The starting design was a 64-residue minibinder that rested mainly through its second helix on the biofilm growth-associated repressor from Komagataeibacter. All structures and binding effects described here were predicted by computation, not measured.

Target sequence: MSNLPRTREIAENLVQRLRLLAQPQRLMVLACLLEGEKSVGQIEAETGIGQPTLSQQLAELRRAEIVITRKEARQVIYSIKDSMEETRIRLICAACDPAFDMEKLSGVLRRKNPPAQMAHDGTAACFARIHVDA

Starting binder: SNYDMTEKEKETLKELKYYAEKHKGTEKGEAIEKYIETYIILVESGKADKYKDQIRNAVLKIVQ

Predicted structure:
């Protein structure tokens, strides 16, 4: 199957997924969380995003199941849901970076050592070629 | 614990949930639920009282 958005319906679905991430402050929150799990206060300090905006961003991310929470003592700790979401976010950031770099993209694909991503013909380059060709 | 909601916070949440239930299954209801989750995160971070009126007013505007 082609992964290119050749129909209006497929293109609209892709646009909706892109809109979920297409906000500067939301990307800043995600970049912050890619460095490790954090409380709301830590995210606020590191991103400079004030309230209530930060809580709105976190609410949308949690509702979209991109981030999850756990209780730790008197704090709620935020993290990206799993390694798949981390990889997806890193891939988008690497692909859209004005200084696009195939080495950076390949590094993202190898970061979690998932068997499917690393096993096909021996590299993330194969995986990256699929995304680029498509 | 500090996660326990105050009576004011419970009352506010109950009001917001009332509006969400009234508009359940609609775009208005979905928008109200987003504000409810925002309010819960403000409660979790100890900032609910400061932003309560801002959240309430946004929800009331949706239902008008």
């Amino acid at each position: 199957m082609s992964n290119l958005p050749r129909t209006r319906e497929i293109a609209e679905n892709l646009v909706q997924r892109l809109r979920l991430l297409a906000q500067p402050q939301r990307l800043m929150v995600l970049a912050c969380l890619l460095e490790g799990e954090k409380s709301v206060g830590q995210i606020e300090a590191e991103t400079g995003i004030g309230q209530p905006t930060l809580s709105q961003q976190l609410a949308e991310l949690r509702r979209a199941e991109i981030v999850i929470t756990r209780k730790e003592a008197r704090q709620v700790i935020y993290s990206i849901k799993d390694s798949m979401e981390e990889t997806r976010i890193r891939l988008i950031c690497a692909a859209c970076d004005p200084a696009f770099d195939m080495e950076k993209l390949s590094g993202v694909l190898r970061r979690k050592n998932p068997p499917a991503q690393m096993a096909h013909d021996g590299t993330a380059a194969c995986f990256a070629r699929i995304h680029v060709d498509a | 614990s500090n996660y326990d909601m105050t009576e004011k916070e419970k009352e506010t949440l109950k009001e917001l949930k009332y509006y969400a239930e009234k508009h359940k299954g609609t775009e208005k209801g979905e928008a109200i639920e987003k504000y409810i989750e925002t309010y819960i995160i403000l409660v979790e971070s100890g900032k609910a009282d400061k932003y309560k009126d801002q959240i309430r007013n946004a929800v009331l505007k949706i239902v008008q």

Binder Thr38, Ile41 and Leu42 covered a largely helical stretch of the target from Gln51 to Arg62. Around them, binder Glu30 paired with target Arg63, binder Glu44 hydrogen-bonded to target Tyr78, and Tyr51 of the binder's third helix lay against target Pro52. Tyr3, in the binder's opening loop, reached the region around target Arg74.

## Variant 1

The mutation p.Ile41Leu altered a second-helix residue that touched target Ser55, Leu58, Ala59 and Arg62. Predicted binding was far weaker than for the starting baseline. No reliable pose emerged. Since leucine matches isoleucine in size, the site was probably sensitive to where the side chain branched.

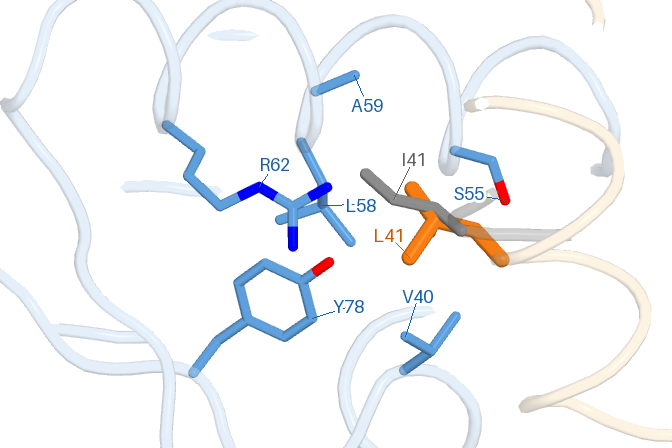
Binder p.Ile41Leu, with the old side chain gray, the new one orange, and target residues including Ser55, Leu58 and Ala59 blue. Only one of the repeated predictions is pictured each time, with dashes for its possible hydrogen bonds; the text counts only contacts that most of the models share.

## Variant 2

Two second-helix mutations were combined, p.Glu33Trp and p.Leu42Thr. Glu33 had grazed target Arg63, while Leu42 had covered target Gln51, Pro52 and Ser55. The pair ranked far lower and could not be placed with confidence. Lost hydrophobic packing was one possible cause, the bulky tryptophan another.

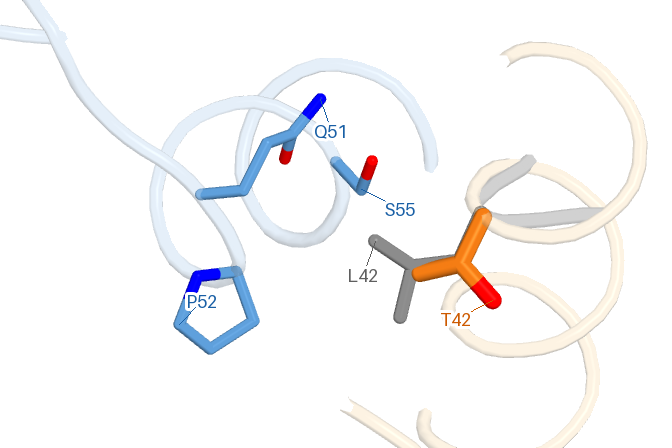
Binder p.Leu42Thr, overlaid on the earlier pose, beside target Gln51, Pro52 and Ser55.

## Variant 3

This variant carried p.Ser1Gln, p.Thr38Asn and p.Tyr51Gln. Ser1 had brushed target Lys71, Thr38 had met target Ser55 and Gln56, and Tyr51 had lain on target Gln51 and Pro52. The set was expected to hurt badly. Its pose was uncertain, though polar amides may have been poor substitutes for the packing surfaces they replaced.

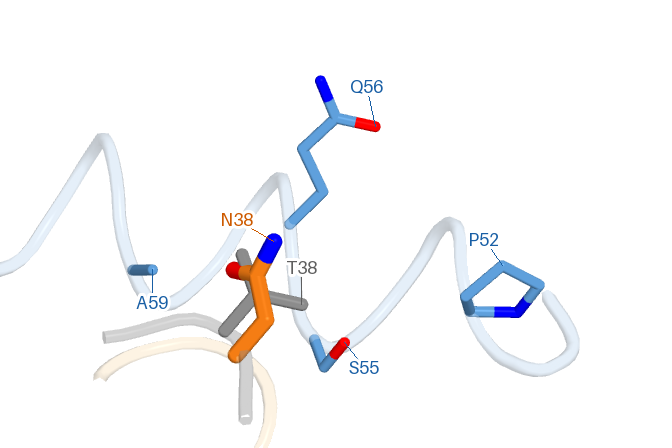
Binder p.Thr38Asn near target Ser55 and Gln56.

## Variant 4

With p.Tyr51Trp, the binder exchanged a ring that contacted target Pro52 and hydrogen-bonded to the backbone of target Gln51. The result was inferior by the score. No dependable pose showed why, but the larger indole may have fitted this patch poorly.

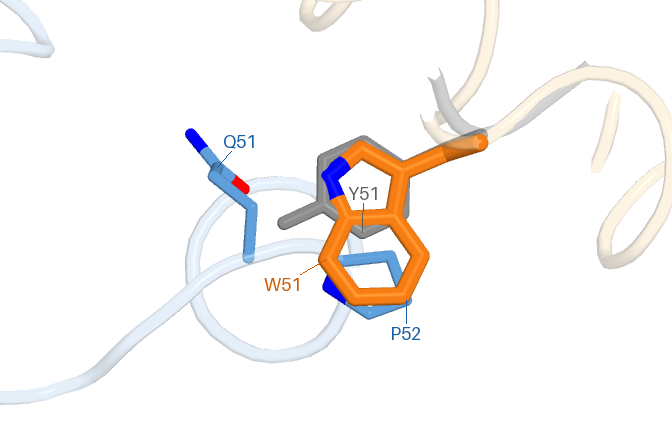
Binder p.Tyr51Trp beside target Gln51 and Pro52.

## Variant 5

Here p.Tyr3Ala accompanied p.Glu30Ala and p.Lys34Trp. Tyr3 had touched target Lys71, Ala73 and Arg74, and Glu30 had formed a salt bridge with target Arg63, which binder Lys34 only skimmed. Predicted binding weakened sharply, leaving no trustworthy placement. Trimming two contacting side chains could have contributed, as could the added bulk.

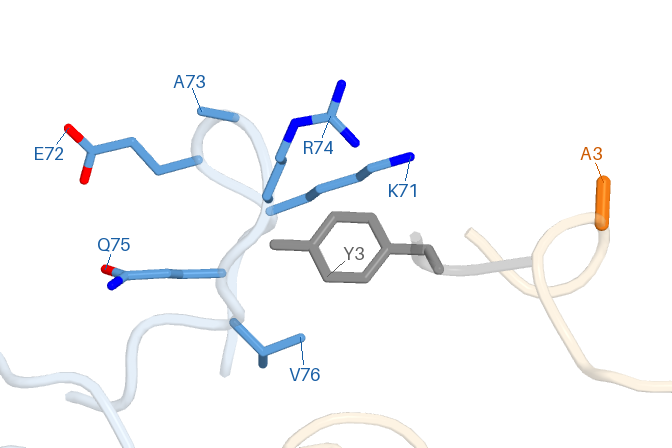
Binder p.Tyr3Ala, overlaid on the earlier pose, along target Lys71 to Val76.

## Variant 6

On its own, p.Tyr3Leu replaced the loop residue that hydrogen-bonded to the backbones of target Ala73 and Arg74. The ranking was essentially unchanged, and the baseline stayed. Leucine made only glancing contact with target Lys71, suggesting that the tyrosine's interactions were worth little overall.

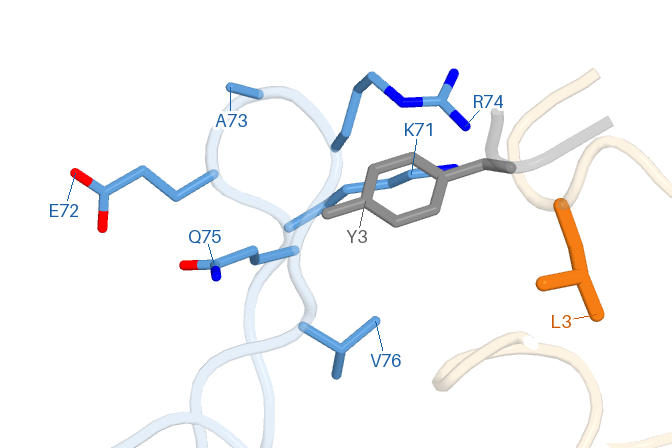
Binder p.Tyr3Leu along target Lys71 to Val76.

## Variant 7

The mutations p.Glu30Ile and p.Glu37Arg changed two second-helix acids. Glu30 had paired with target Arg63, and Glu37 had lightly touched target Ala59, Arg62 and Arg63. The variant ranked far below the baseline. Its contacts were unresolved, but a more positive surface probably suited those arginines poorly.

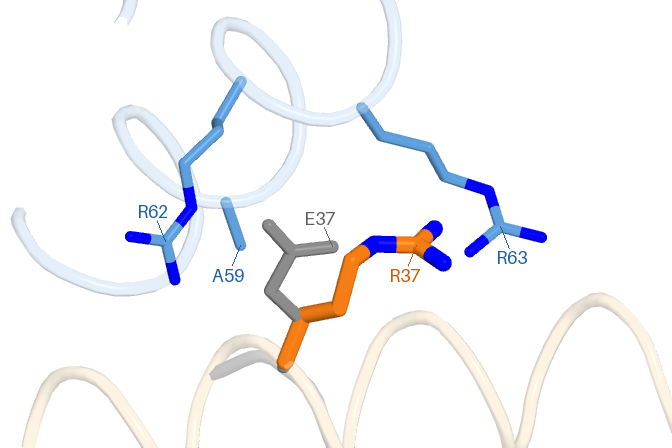
Binder p.Glu37Arg, overlaid on the earlier pose, near target Ala59, Arg62 and Arg63.

## Variant 8

The mutation p.Ile41Val took one carbon from the side chain facing target Ser55, Leu58, Ala59 and Arg62. Predicted binding was far stronger, and this became the baseline. Valine kept all of those partners except target Arg62. It branches next to the backbone as isoleucine does, so it plausibly offered a similar shape with less crowding.

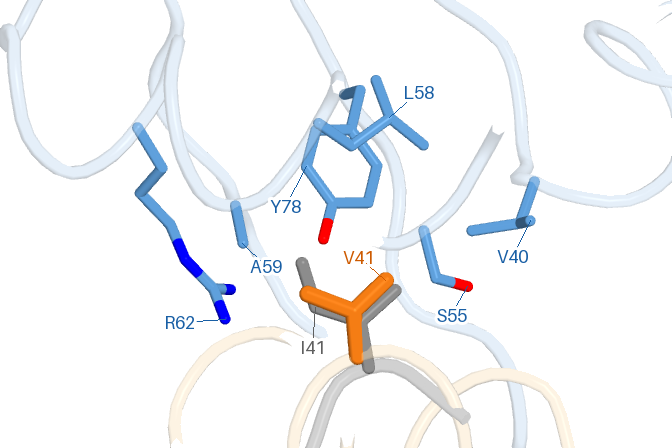
Binder p.Ile41Val among target Ser55, Leu58, Ala59 and Arg62.

## Variant 9

Next, p.Val41Ile was paired with p.Gln54Glu in the third helix. Val41 had sat against target Ser55, Leu58 and Ala59, and Gln54 against target Pro52. The pair was far inferior by the score. Glu54 kept its neighbor, while Ile41 additionally reached target Arg62 and Tyr78. Given the previous variant, isoleucine was the likely liability despite touching more of the target, although the new charge may also have mattered.

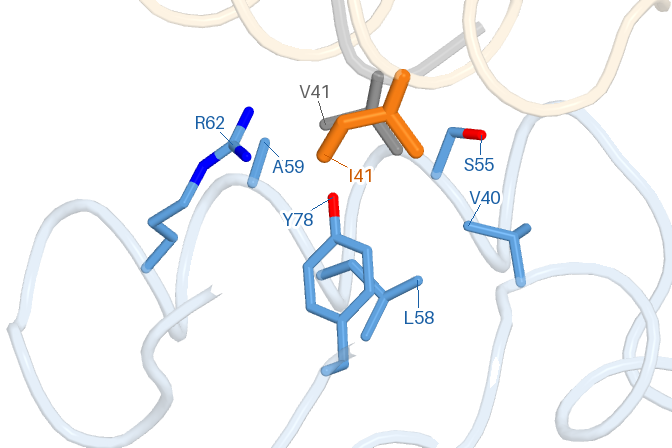
Binder p.Val41Ile among target Ser55, Leu58, Ala59, Arg62 and Tyr78.

## Variant 10

This variant joined p.His23Tyr to p.Leu42Ala. His23, in the first helix, had no lasting target contact, whereas Leu42 met target Gln51 and Ser55. Together they were expected to hurt greatly. No credible pose was found; alanine may have been too short to cover the leucine's patch, though its effect was not isolated.

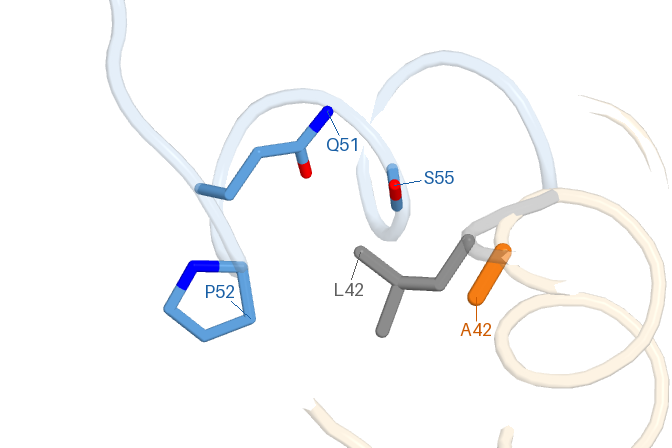
Binder p.Leu42Ala beside target Gln51, Pro52 and Ser55.

## Variant 11

The single mutation p.Leu42Thr changed the same contact with target Gln51 and Ser55. Predicted binding fell steeply, and the binder could not be reliably positioned. The patch appeared to need leucine's nonpolar reach, and threonine is also less favorable in a helix.

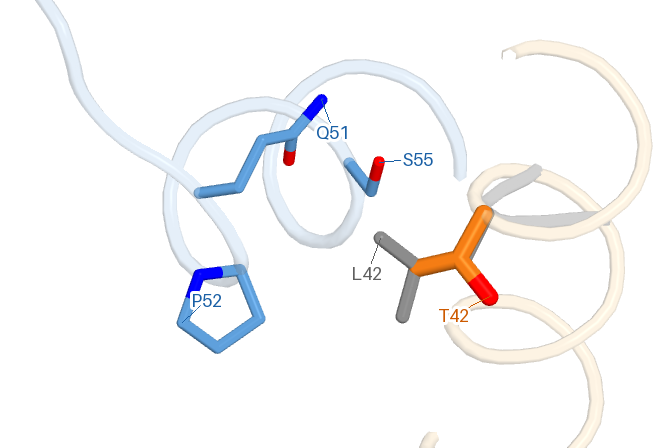
Binder p.Leu42Thr, superposed on the earlier pose, with target Gln51, Pro52 and Ser55.

## Variant 12

The mutations were p.Val41Leu, p.Glu44Ile and p.Tyr51Phe. Val41 had faced target Ser55, Leu58 and Ala59, and Tyr51 target Gln51 and Pro52. Glu44 had made a salt bridge to target Arg62, a hydrogen bond to target Tyr78 and contact with target Val76. The combination ranked far lower, with no settled pose. Leucine at 41 had already fared badly alone, and isoleucine could not supply glutamate's polar bonds, so either might have been responsible.

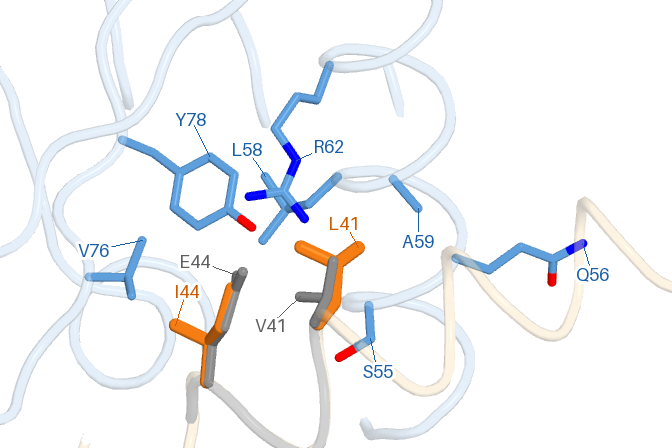
Binder p.Val41Leu and p.Glu44Ile, overlaid on the earlier pose, near target Leu58, Arg62, Val76 and Tyr78.

## Variant 13

In the second helix, p.Glu37Asp came with p.Ser45Ala. In the baseline, Glu37 formed a salt bridge with target Arg63 and Ser45 touched target Val40. The pair was expected to help, and both were carried forward. Those two interactions persisted, and binder Tyr51 regained its hydrogen bond to the backbone of target Gln51. The shorter acid may have paired at less cost in flexibility, or alanine may have better suited the helix and its nonpolar neighbor.

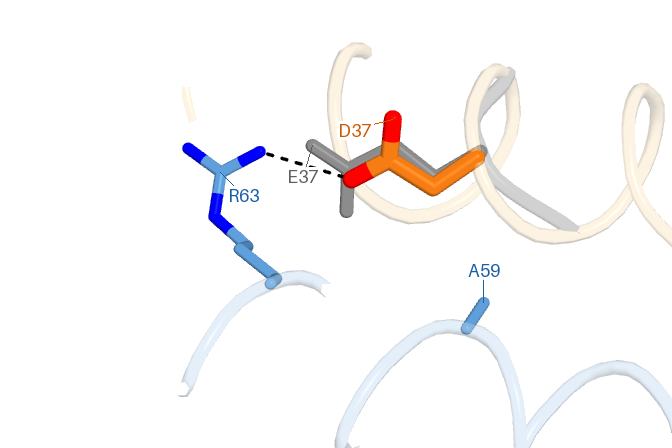
Binder p.Glu37Asp near target Ala59 and Arg63.

## Variant 14

Here p.Asp4Arg was combined with p.Val41Trp. Asp4, in the opening loop, had paired with target Arg74, and Val41 had rested on target Ser55, Leu58 and Ala59. Modelled binding was much weaker, and the placement was doubtful. Tryptophan probably overfilled the site, while the reversed charge could have repelled target Arg74.

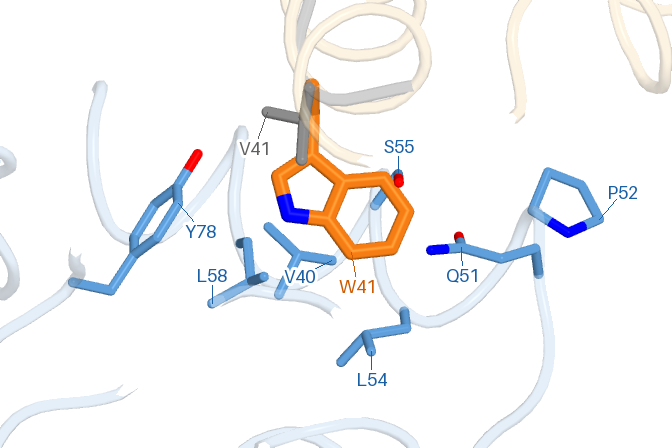
Binder p.Val41Trp, overlaid on the earlier pose, near target Val40, Ser55, Leu58 and Tyr78.

## Variant 15

The mutation p.Glu30Trp put an aromatic ring in place of an acid bridged to target Arg63. It ranked lower than the baseline. Tryptophan found no persistent contact, which suggested that the salt bridge was useful even with binder Asp37 engaging the same arginine.

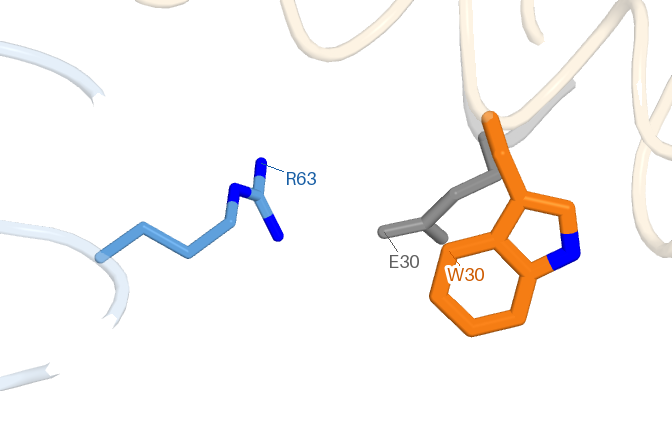
Binder p.Glu30Trp beside target Arg63.

## Variant 16

This variant introduced p.Asn2Asp, p.Lys34Arg and p.Tyr51Phe. Asn2 had grazed target Lys71, Lys34 had lacked a steady partner, and Tyr51 had touched target Gln51 and Pro52, hydrogen-bonding to the former's backbone. The set was superior by the score and became the baseline.

Arg34 now lay against target Glu60, Phe51 kept the ring contacts without the hydrogen bond, and Asp2 held no contact. Binder Asp4 also lost its salt bridge to target Arg74. Arginine's reach toward an acidic residue may have outweighed these losses, but no single mutation could be credited.

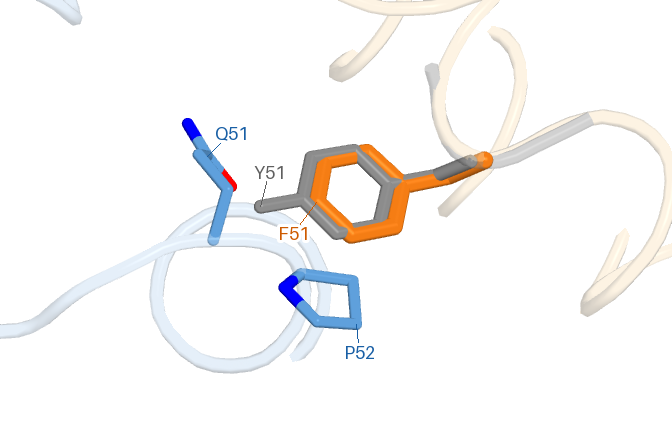
Binder p.Tyr51Phe beside target Gln51 and Pro52.

## Variant 17

The mutations p.Glu33Asp, p.Asp37Arg and p.Phe51Tyr were made together. Both acids had formed salt bridges with target Arg63, and Phe51 had covered target Gln51 and Pro52. Predicted binding was far weaker.

Asp33 lost contact, and Arg37 paired with target Glu60 but pressed against the positive target Arg63. Tyr51 recovered its backbone hydrogen bond, and binder Gln54 settled onto target Pro52. These gains apparently could not offset the lost bridges and likely repulsion at target Arg63.

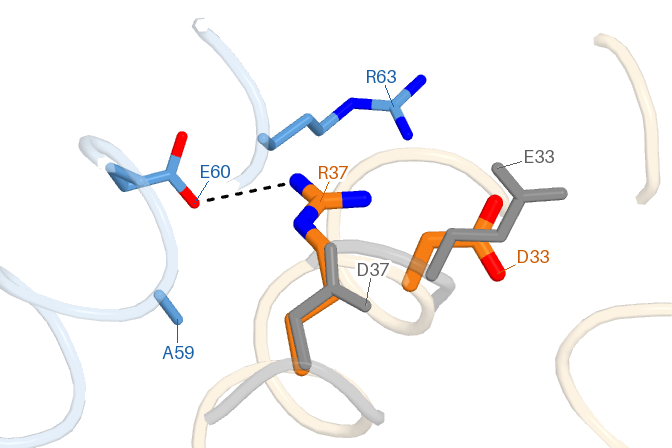
Binder p.Asp37Arg and p.Glu33Asp near target Ala59, Glu60 and Arg63.

## Variant 18

Here the mutations were p.Arg34Ala, p.Ile40Val and p.Gln54Lys. Arg34 had leaned on target Glu60, while Ile40 and Gln54 had only brushed target Arg62 and Pro52, respectively. The variant ranked much lower. Ala34 no longer reached the target, whereas both faint contacts remained. That pointed to the missing arginine, though effects within the binder's helices could not be excluded.

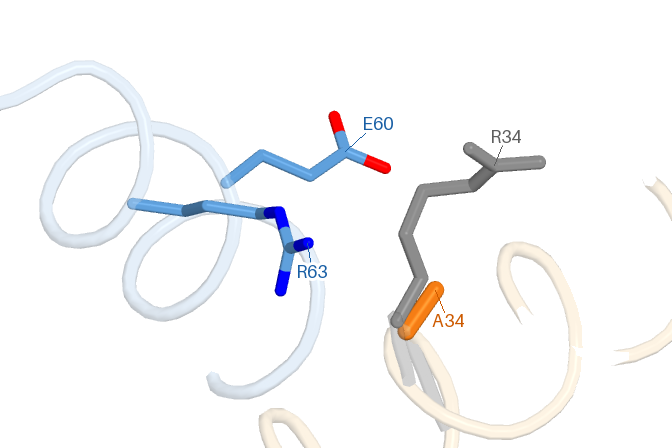
Binder p.Arg34Ala near target Glu60 and Arg63.

## Variant 19

This variant paired p.Tyr3Phe with p.Thr38Leu. In the baseline, Tyr3 only skimmed target Lys71 and Arg74, and Thr38 sat against target Ser55 and Gln56. The pair was expected to hurt substantially. Phe3 rested on target Lys71 and Val76, and Leu38 kept threonine's partners, so the contacts did not explain the drop.

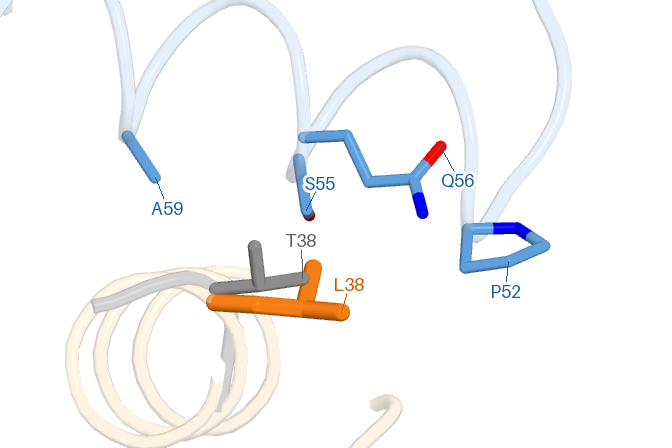
Binder p.Thr38Leu among target Pro52, Ser55, Gln56 and Ala59.

## The resulting design

Variant 16 was the best overall, ranking far above the start with a confidently predicted interface. It carried p.Asn2Asp, p.Lys34Arg, p.Glu37Asp, p.Ile41Val, p.Ser45Ala and p.Tyr51Phe.

Final binder: SDYDMTEKEKETLKELKYYAEKHKGTEKGEAIERYIDTYIVLVEAGKADKFKDQIRNAVLKIVQ

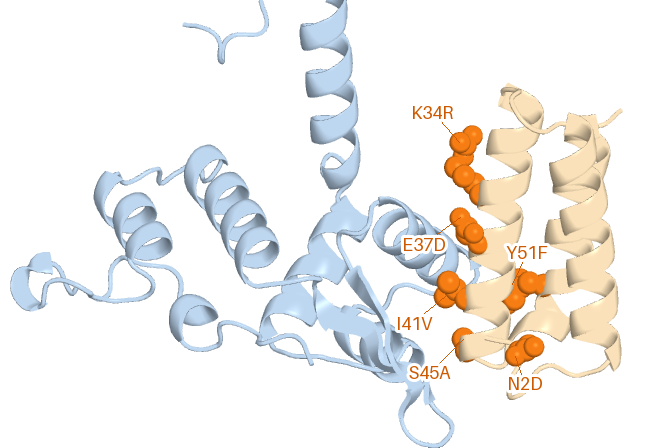
The whole final complex, with the target pale blue, the binder pale orange and side chains that differ from the start as orange spheres.

## What the target wanted

The predictions favored a closely fitted nonpolar center. Valine at binder position 41, against target Ser55, Leu58 and Ala59, was the only gain traced to one mutation. It was best accompanied by binder Leu42 and Phe51 over target Gln51 and Pro52, binder Thr38 on target Ser55 and Gln56, and a small residue such as alanine at binder position 45, facing target Val40.

Around that center they favored complementary charges: acids at binder positions 30, 33 and 37 for target Arg63, binder Glu44 for target Arg62 and Tyr78, and binder Arg34 beside target Glu60. Much of this evidence came from combined mutations. Binder position 3 tolerated leucine, and the hydroxyl at position 51 appeared dispensable.

On the binder, the predictions argued against the residues larger than valine tried at 41, short side chains at 42, tryptophan at 30 or 51, and probably a positive charge at 37. Fit and charge matching were better guides than simply touching more of the target.